Scientist: A loop phenylalanine, two places from a lysine, marks this site on a bacterial isochorismatase-like domain-containing protein.

The target reads: MSRSFCPIQEESALIIVDYQDAILQTFTPAIREQLHKQTILTIRMAQQLRLPIIVFEQYPQGLGTTNEEVKTVLGDDYQPIAKKVFSGAGLITEQLEKLGRRQILIIGIETHICVMQTAVDLLDIGYSIFLLSDVVGSRYTHDWKAGCDLITRAGGWSITLQTVLYKYLNAAQGPDFKAMLPYLKG

The starting 66-residue minibinder reads: SERAQRAAIYIWMMEVMVQYLKNKVEEMSDERIEVNLDLLREALEEFGEYMTEEQIEDAREVLEEF

Predicted complex (target, then binder):
Amino acid sequence: MSRSFCPIQEESALIIVDYQDAILQTFTPAIREQLHKQTILTIRMAQQLRLPIIVFEQYPQGLGTTNEEVKTVLGDDYQPIAKKVFSGAGLITEQLEKLGRRQILIIGIETHICVMQTAVDLLDIGYSIFLLSDVVGSRYTHDWKAGCDLITRAGGWSITLQTVLYKYLNAAQGPDFKAMLPYLKG
Amino acid sequence: SERAQRAAIYIWMMEVMVQYLKNKVEEMSDERIEVNLDLLREALEEFGEYMTEEQIEDAREVLEEF
């Protein structure tokens, strides 16, 4: 396999980490609003392009489930995996092997904790990680920067939602391309 | 160690839950409020040695309101 700094649709799965209002309320409104917009767009892209979607929730008994609008957009794809550990990697290795998807788009919160530890653990067992840097967040910008840097140093790729969209559209079949046009126009 | 790893997770959850109870309690069910309070108590009892004085005081302050 060539150096895969751009993901391939048929080899990709999406992981959403701990996108819960109890955690999000610790963020500033500006960070929260931008992250929310990008999260919704990423889910719609994944659904249109038929990427498998994995959803983690940190202790939902206490912290609540995934944000309601995100749950609504996910629909039948909302099949959450609850955890009380930072890294979710150990909970999904068998599932990922069965899916046969070796390229992971990772989004969610917090970039420097659950996202980073999950990403690094998956890298350690041979998965390719594509961090959508504009679809992950931390309460503080310096923690977001540190998380992105750590994932990159561990061998992951720091890209953006547009990076992925345009890569997939270059490879997409006609109906998928037409369906994604509204998201490209804004 | 396992104990230190559990402490880190519980302290992180406690800090989120302190803010959740302060800022969003009116949106929480009675059940969820009790789960959060129980975790705060458990974290203080089990992992207080890993906490700063400020962390301990913030959690206790919230507990006193319930």

Colleague: Every structure and outcome here comes from computation, not experiment. Each mutant builds on the incumbent, the best design so far.

Scientist: Binder Ala8 grazes target Phe86, and Arg32 rests on target Gly62. Would binding be better or worse after Ala8Leu and Arg32Phe?

Colleague: Far worse, by prediction. No reliable pose emerges, so contacts cannot explain why.

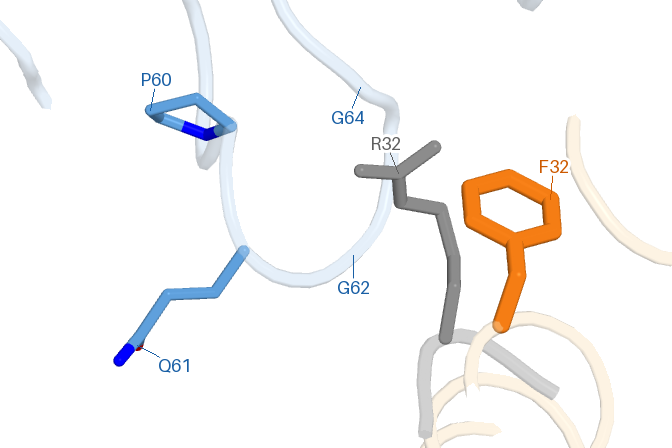
Arg32Phe near target Gln61 and Gly62, with the old side chain gray, the new orange and target residues blue. The close-ups each come from a single predicted structure, whose polar contacts are dashed; some don't hold up in repeat predictions, and the text doesn't count them.

Scientist: Binder Ile9 touches target Lys84, Val85 and Phe86; Tyr20 touches Ala22 and Leu63; Val35 touches Tyr59 and Gln61. Would a mutant with Ile9Glu, Tyr20Met and Val35Ala beat the incumbent?

Colleague: It is predicted to, and all three carry forward. Glu9 hydrogen-bonds to target Phe86's backbone, Met20 keeps Leu63, and Ala35's backbone bonds to Tyr59. Glutamate may also suit the target's positive Lys84, though no substitution earns sole credit.

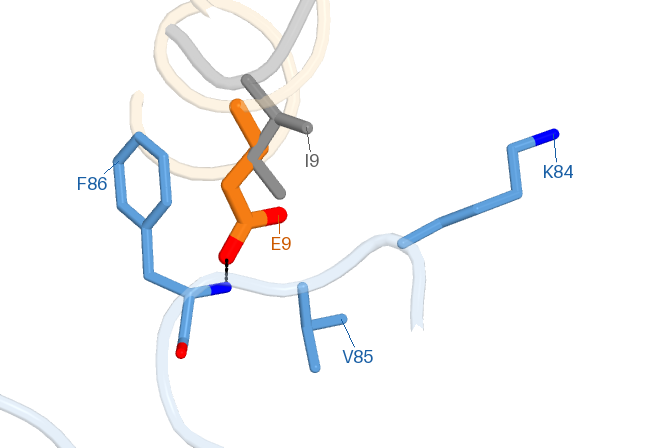
Ile9Glu beside target Lys84, Val85 and Phe86.

Scientist: Binder Val16 contacts target Ala22, Ile23 and Leu63; Met17 contacts Tyr59 and Leu63. Do Val16Tyr and Met17Tyr favor or disfavor binding?

Colleague: They strongly disfavor predicted binding. Tyr16 trades target Leu63 for Thr26, while Tyr17 loses Tyr59 and only brushes Leu63. Two rings may be too bulky here.

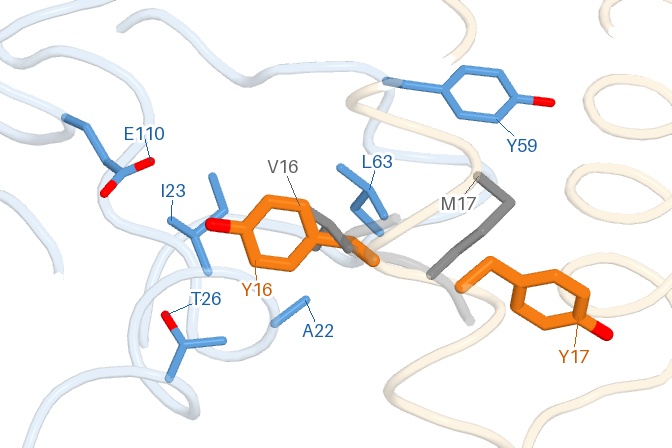
Val16Tyr and Met17Tyr among target Ala22, Thr26, Tyr59 and Leu63.

Scientist: Do Val16Glu, Val25Ala and Arg32Lys weaken or strengthen the grip? Binder Val16 covers that nonpolar patch, Val25 meets target Gln25, and Arg32 bonds to target Gly62 and Leu63 backbones.

Colleague: They weaken the modelled grip. Glu16 hardly engages, Ala25 loses steady contact, and Lys32 touches Gly62 without those bonds. Placing a charge against nonpolar residues is plausibly costly.

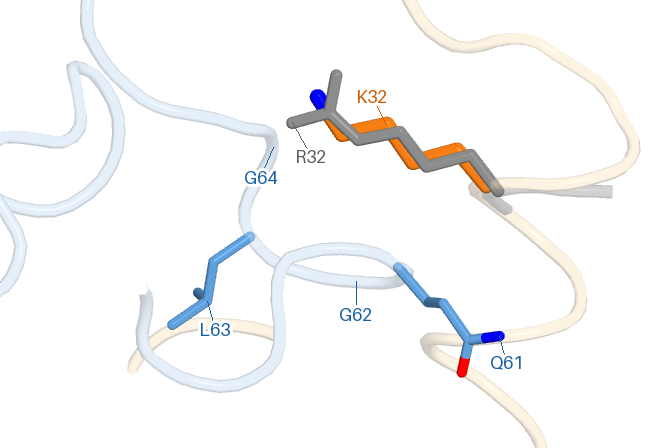
Arg32Lys beside target Gly62 and Leu63.

Scientist: Binder Gln5 bonds to target Gln117, Gln19 lacks a steady partner, and Ala35 meets target Tyr59 and Gln61. Better or worse after Gln5Phe, Gln19Leu and Ala35Asp?

Colleague: Much worse, as computed. Phe5 lies against target Phe86 and Gln117 without the hydrogen bond, Leu19 skims Thr26 and Arg139, and Asp35 adds a bond to Gln61. That gain may not repay stripping water from aspartate.

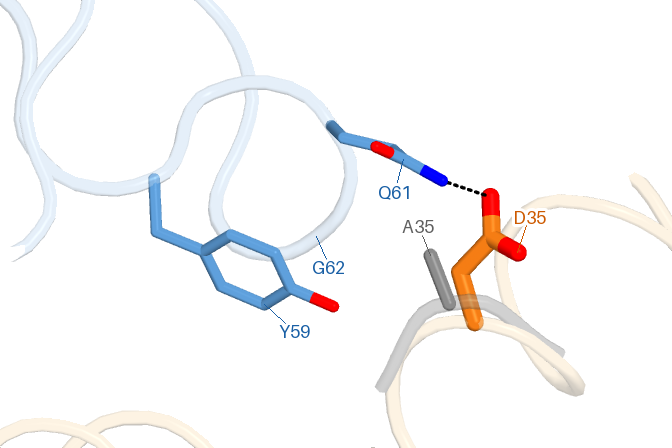
Ala35Asp beside target Tyr59 and Gln61.

Scientist: Binder Glu9 holds target Val85 and Phe86, Val25 touches Gln25, and Arg32 holds Gly62 and Leu63. If built, would a Glu9Lys, Val25Ile, Arg32Leu mutant beat the incumbent?

Colleague: It is expected to fall far short, with no dependable pose. Perhaps losing the hydrogen bonds to both target loops matters.

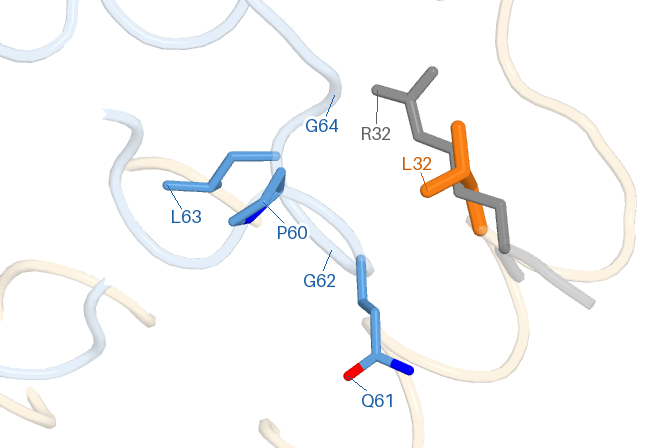
Arg32Leu near target Gln61, Gly62 and Leu63.

Scientist: Comment on Glu9Lys with Val16Ala and Glu26His. Binder Glu9 bonds to target Phe86, Val16 covers the Leu63 patch, and Glu26 has no lasting contact.

Colleague: Together they heavily disfavor modelled binding, and the placement is again uncertain. Lysine may repel target Lys84, while alanine offers less nonpolar surface.

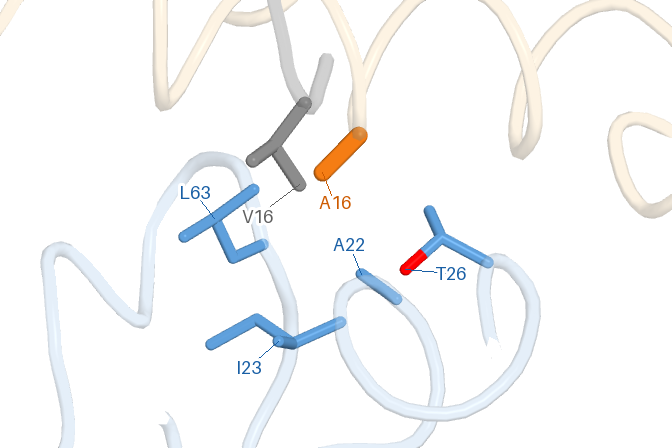
Val16Ala facing target Ala22, Ile23 and Leu63.

Scientist: Do Glu9Arg and Glu42Asp loosen or tighten the hold? Binder Glu9 sits on target Val85 and Phe86, and Glu42 just reaches target Lys84.

Colleague: The predicted hold loosens greatly. Arg9 keeps the packing but not the backbone bond, Asp42 disengages, and binder Gln5 and Tyr10 lose their hydrogen bonds. Positive charge again seems unwelcome near Lys84.

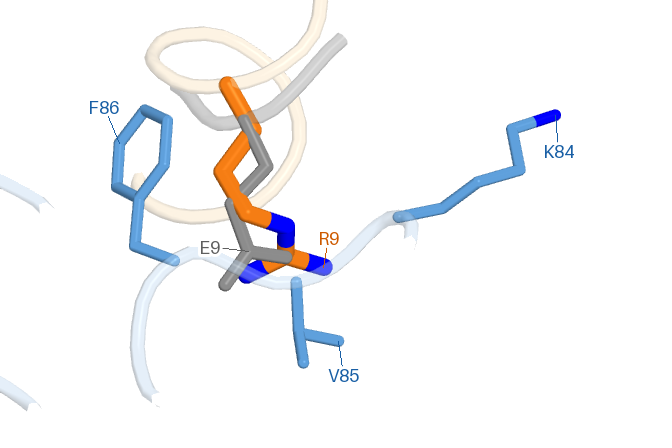
Glu9Arg beside target Lys84, Val85 and Phe86.

Scientist: Binder Trp12 contacts target Ile23, Phe86 and Ile113; Arg32 bonds to Gly62 and Leu63; Met51, in a loop, has no steady partner. Better or worse with Trp12Tyr, Arg32Gln and Met51Ala?

Colleague: Better, by prediction, making this the incumbent. Tyr12 keeps target Phe86 and Ile113 and hydrogen-bonds to Glu110, as tryptophan did in the starting design. Gln32 retains the Gly62 bond, and Ala51 stays uninvolved. Tyrosine's ring and hydroxyl may suit this mixed surface, though its effect isn't isolated.

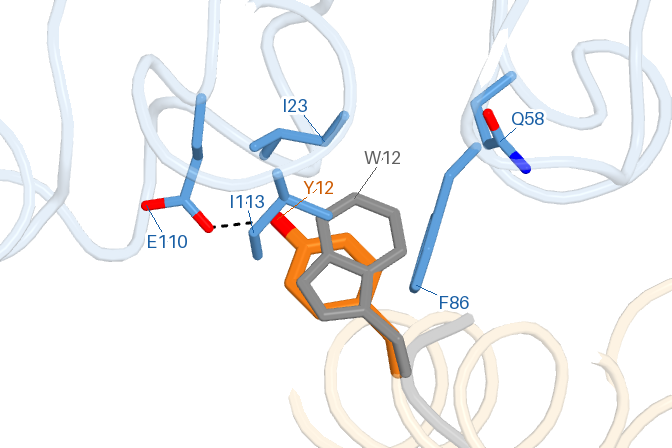
Trp12Tyr among target Phe86, Glu110 and Ile113.

Scientist: Binder Ala35 meets target Tyr59 and Gln61, and Asn36 bonds to target Gly62's backbone. Would Ala35Gly with Asn36Trp outdo the incumbent?

Colleague: Probably not; its computed binding falls short. Gly35 keeps the Tyr59 bond but loses Gln61, and Trp36 merely brushes Tyr59 and Gly62. This loop seems to prefer compact side chains that still reach it.

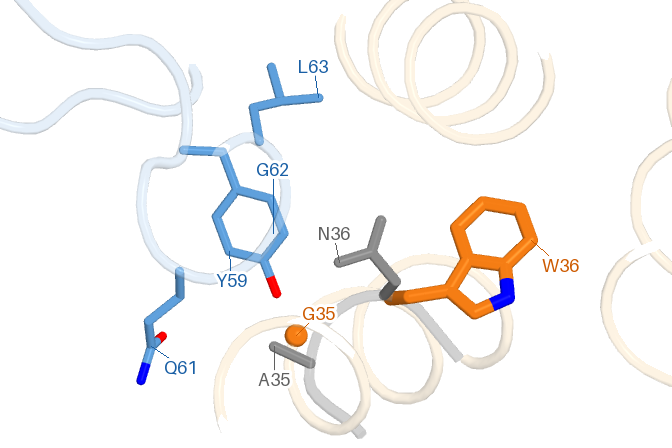
Ala35Gly and Asn36Trp along target Tyr59, Gln61 and Gly62.

Scientist: Do Glu9Lys, Lys24Tyr and Ala35Gly favor or disfavor binding? Binder Glu9 holds target Phe86, Lys24 grazes Gln25, and Ala35 meets Tyr59 and Gln61.

Colleague: They sharply disfavor it in the prediction, leaving no trustworthy pose. Glu9Lys is the recurring suspect, though it never appears alone.

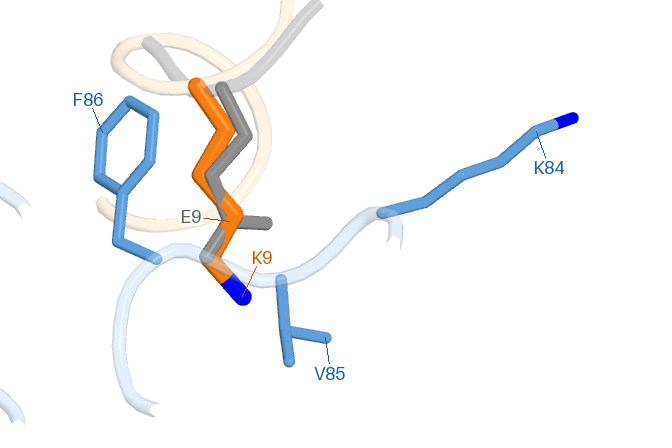
Glu9Lys near target Lys84, Val85 and Phe86.

Scientist: Binder Gln19 and Lys24 both skim target Gln25. Do Gln19Tyr and Lys24Ser weaken or strengthen the grip?

Colleague: Neither; the modelled grip is essentially unchanged, so the incumbent stays. Tyr19 rests on target Gln25 and Thr26, and Ser24 bonds to Gln25. These polar partners may be equally content with water.

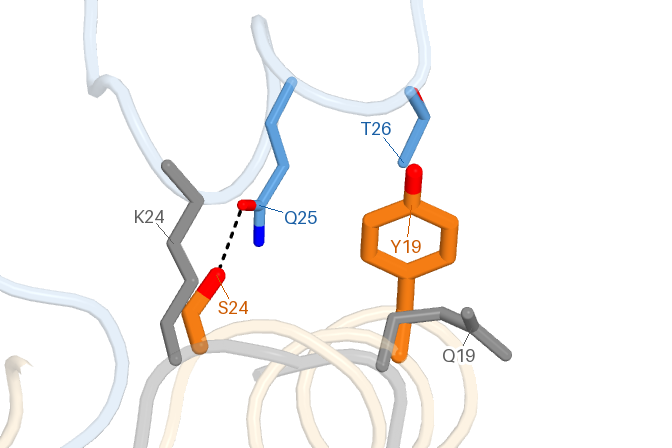
Gln19Tyr and Lys24Ser beside target Gln25 and Thr26.

Scientist: Binder Ala8 grazes target Phe86, and Leu39 leans on target Tyr59. Better or worse after Ala8Met and Leu39Ala?

Colleague: Worse, the prediction says. Met8 still only grazes Phe86, and Ala39 still meets Tyr59, so contacts explain little. Alanine may cover less of the ring.

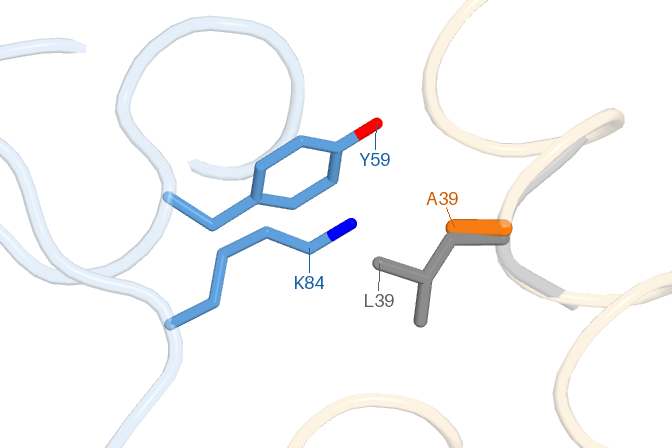
Leu39Ala near target Tyr59 and Lys84.

Scientist: Binder Val16 touches target Ala22 and Leu63; Met17 touches Tyr59 and Leu63. Would a Val16Ile, Met17Gly mutant beat the incumbent?

Colleague: It is expected to, and both substitutions carry forward. Ile16 keeps the same partners, while Gly17 scarcely reaches Leu63. Those contacts don't explain the gain; perhaps isoleucine fills the patch better beside a smaller neighbor.

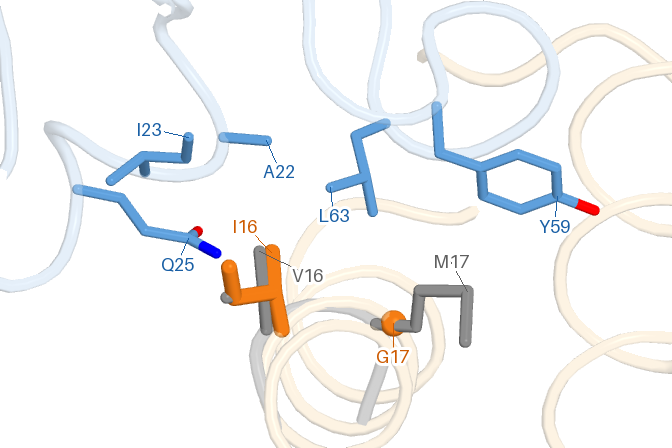
Val16Ile and Met17Gly facing target Ala22, Tyr59 and Leu63.

Scientist: Binder Glu9 holds target Val85 and Phe86; Met13 contacts Gln58, Tyr59 and Lys84; Met20 contacts Ala22 and Leu63. Do Glu9Leu, Met13Gln and Met20Phe weaken or strengthen binding?

Colleague: They greatly weaken predicted binding. Leu9 lies along target Lys84 through Phe86 without the backbone bond, Gln13 bonds to Gln58 but leaves Lys84, and Phe20 keeps methionine's partners. Binder Gln5, Arg6 and Tyr10 also lose hydrogen bonds, suggesting that packing cannot replace this polar network.

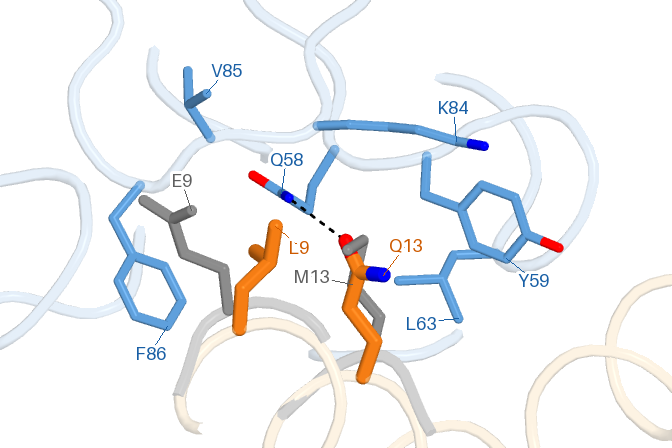
Glu9Leu and Met13Gln among target Gln58, Tyr59, Lys84 and Phe86.

Scientist: Which design is best overall?

Colleague: The one carrying Ile9Glu, Trp12Tyr, Val16Ile, Met17Gly, Tyr20Met, Arg32Gln, Val35Ala and Met51Ala. It is predicted to bind far better than the start, with a confidently modelled interface.

Its sequence is: SERAQRAAEYIYMMEIGVQMLKNKVEEMSDEQIEANLDLLREALEEFGEYATEEQIEDAREVLEEF

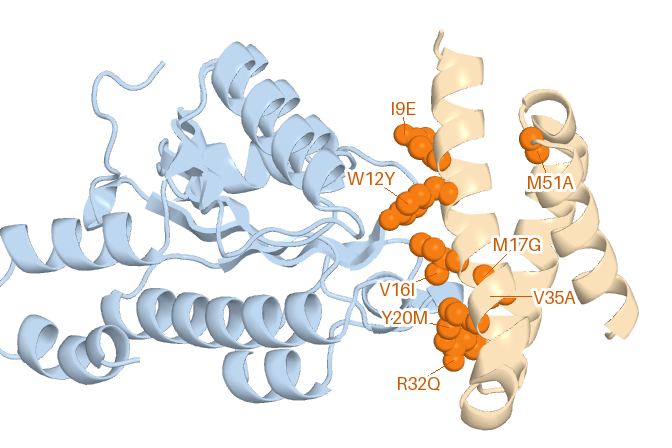
The final complex, with the target pale blue, the binder pale orange and side chains that differ from the start as orange spheres.

Scientist: What does this target want from a binder?

Colleague: On the binder's first helix, the predictions favor Glu9 at target Phe86's backbone, flanked by hydrogen bonds from Gln5 to target Gln117 and from Arg6 and Tyr10 to target Lys84. Binder Tyr12 offers a ring to Phe86 and Ile113 and a hydrogen bond to Glu110. Medium-sized nonpolar side chains complete that face: Met13 on target Tyr59, and Ile16 and Met20 on target Ala22 and Leu63.

On the second helix, they favor amides at 32 and 36 for target Gly62's backbone, with a small alanine at 35 and leucine at 39 against target Tyr59. Because substitutions come in groups, individual preferences remain inferences, but the predictions argue against positive charge or leucine at 9, charge at 16, paired aromatics at 16 and 17, and bulk at 36.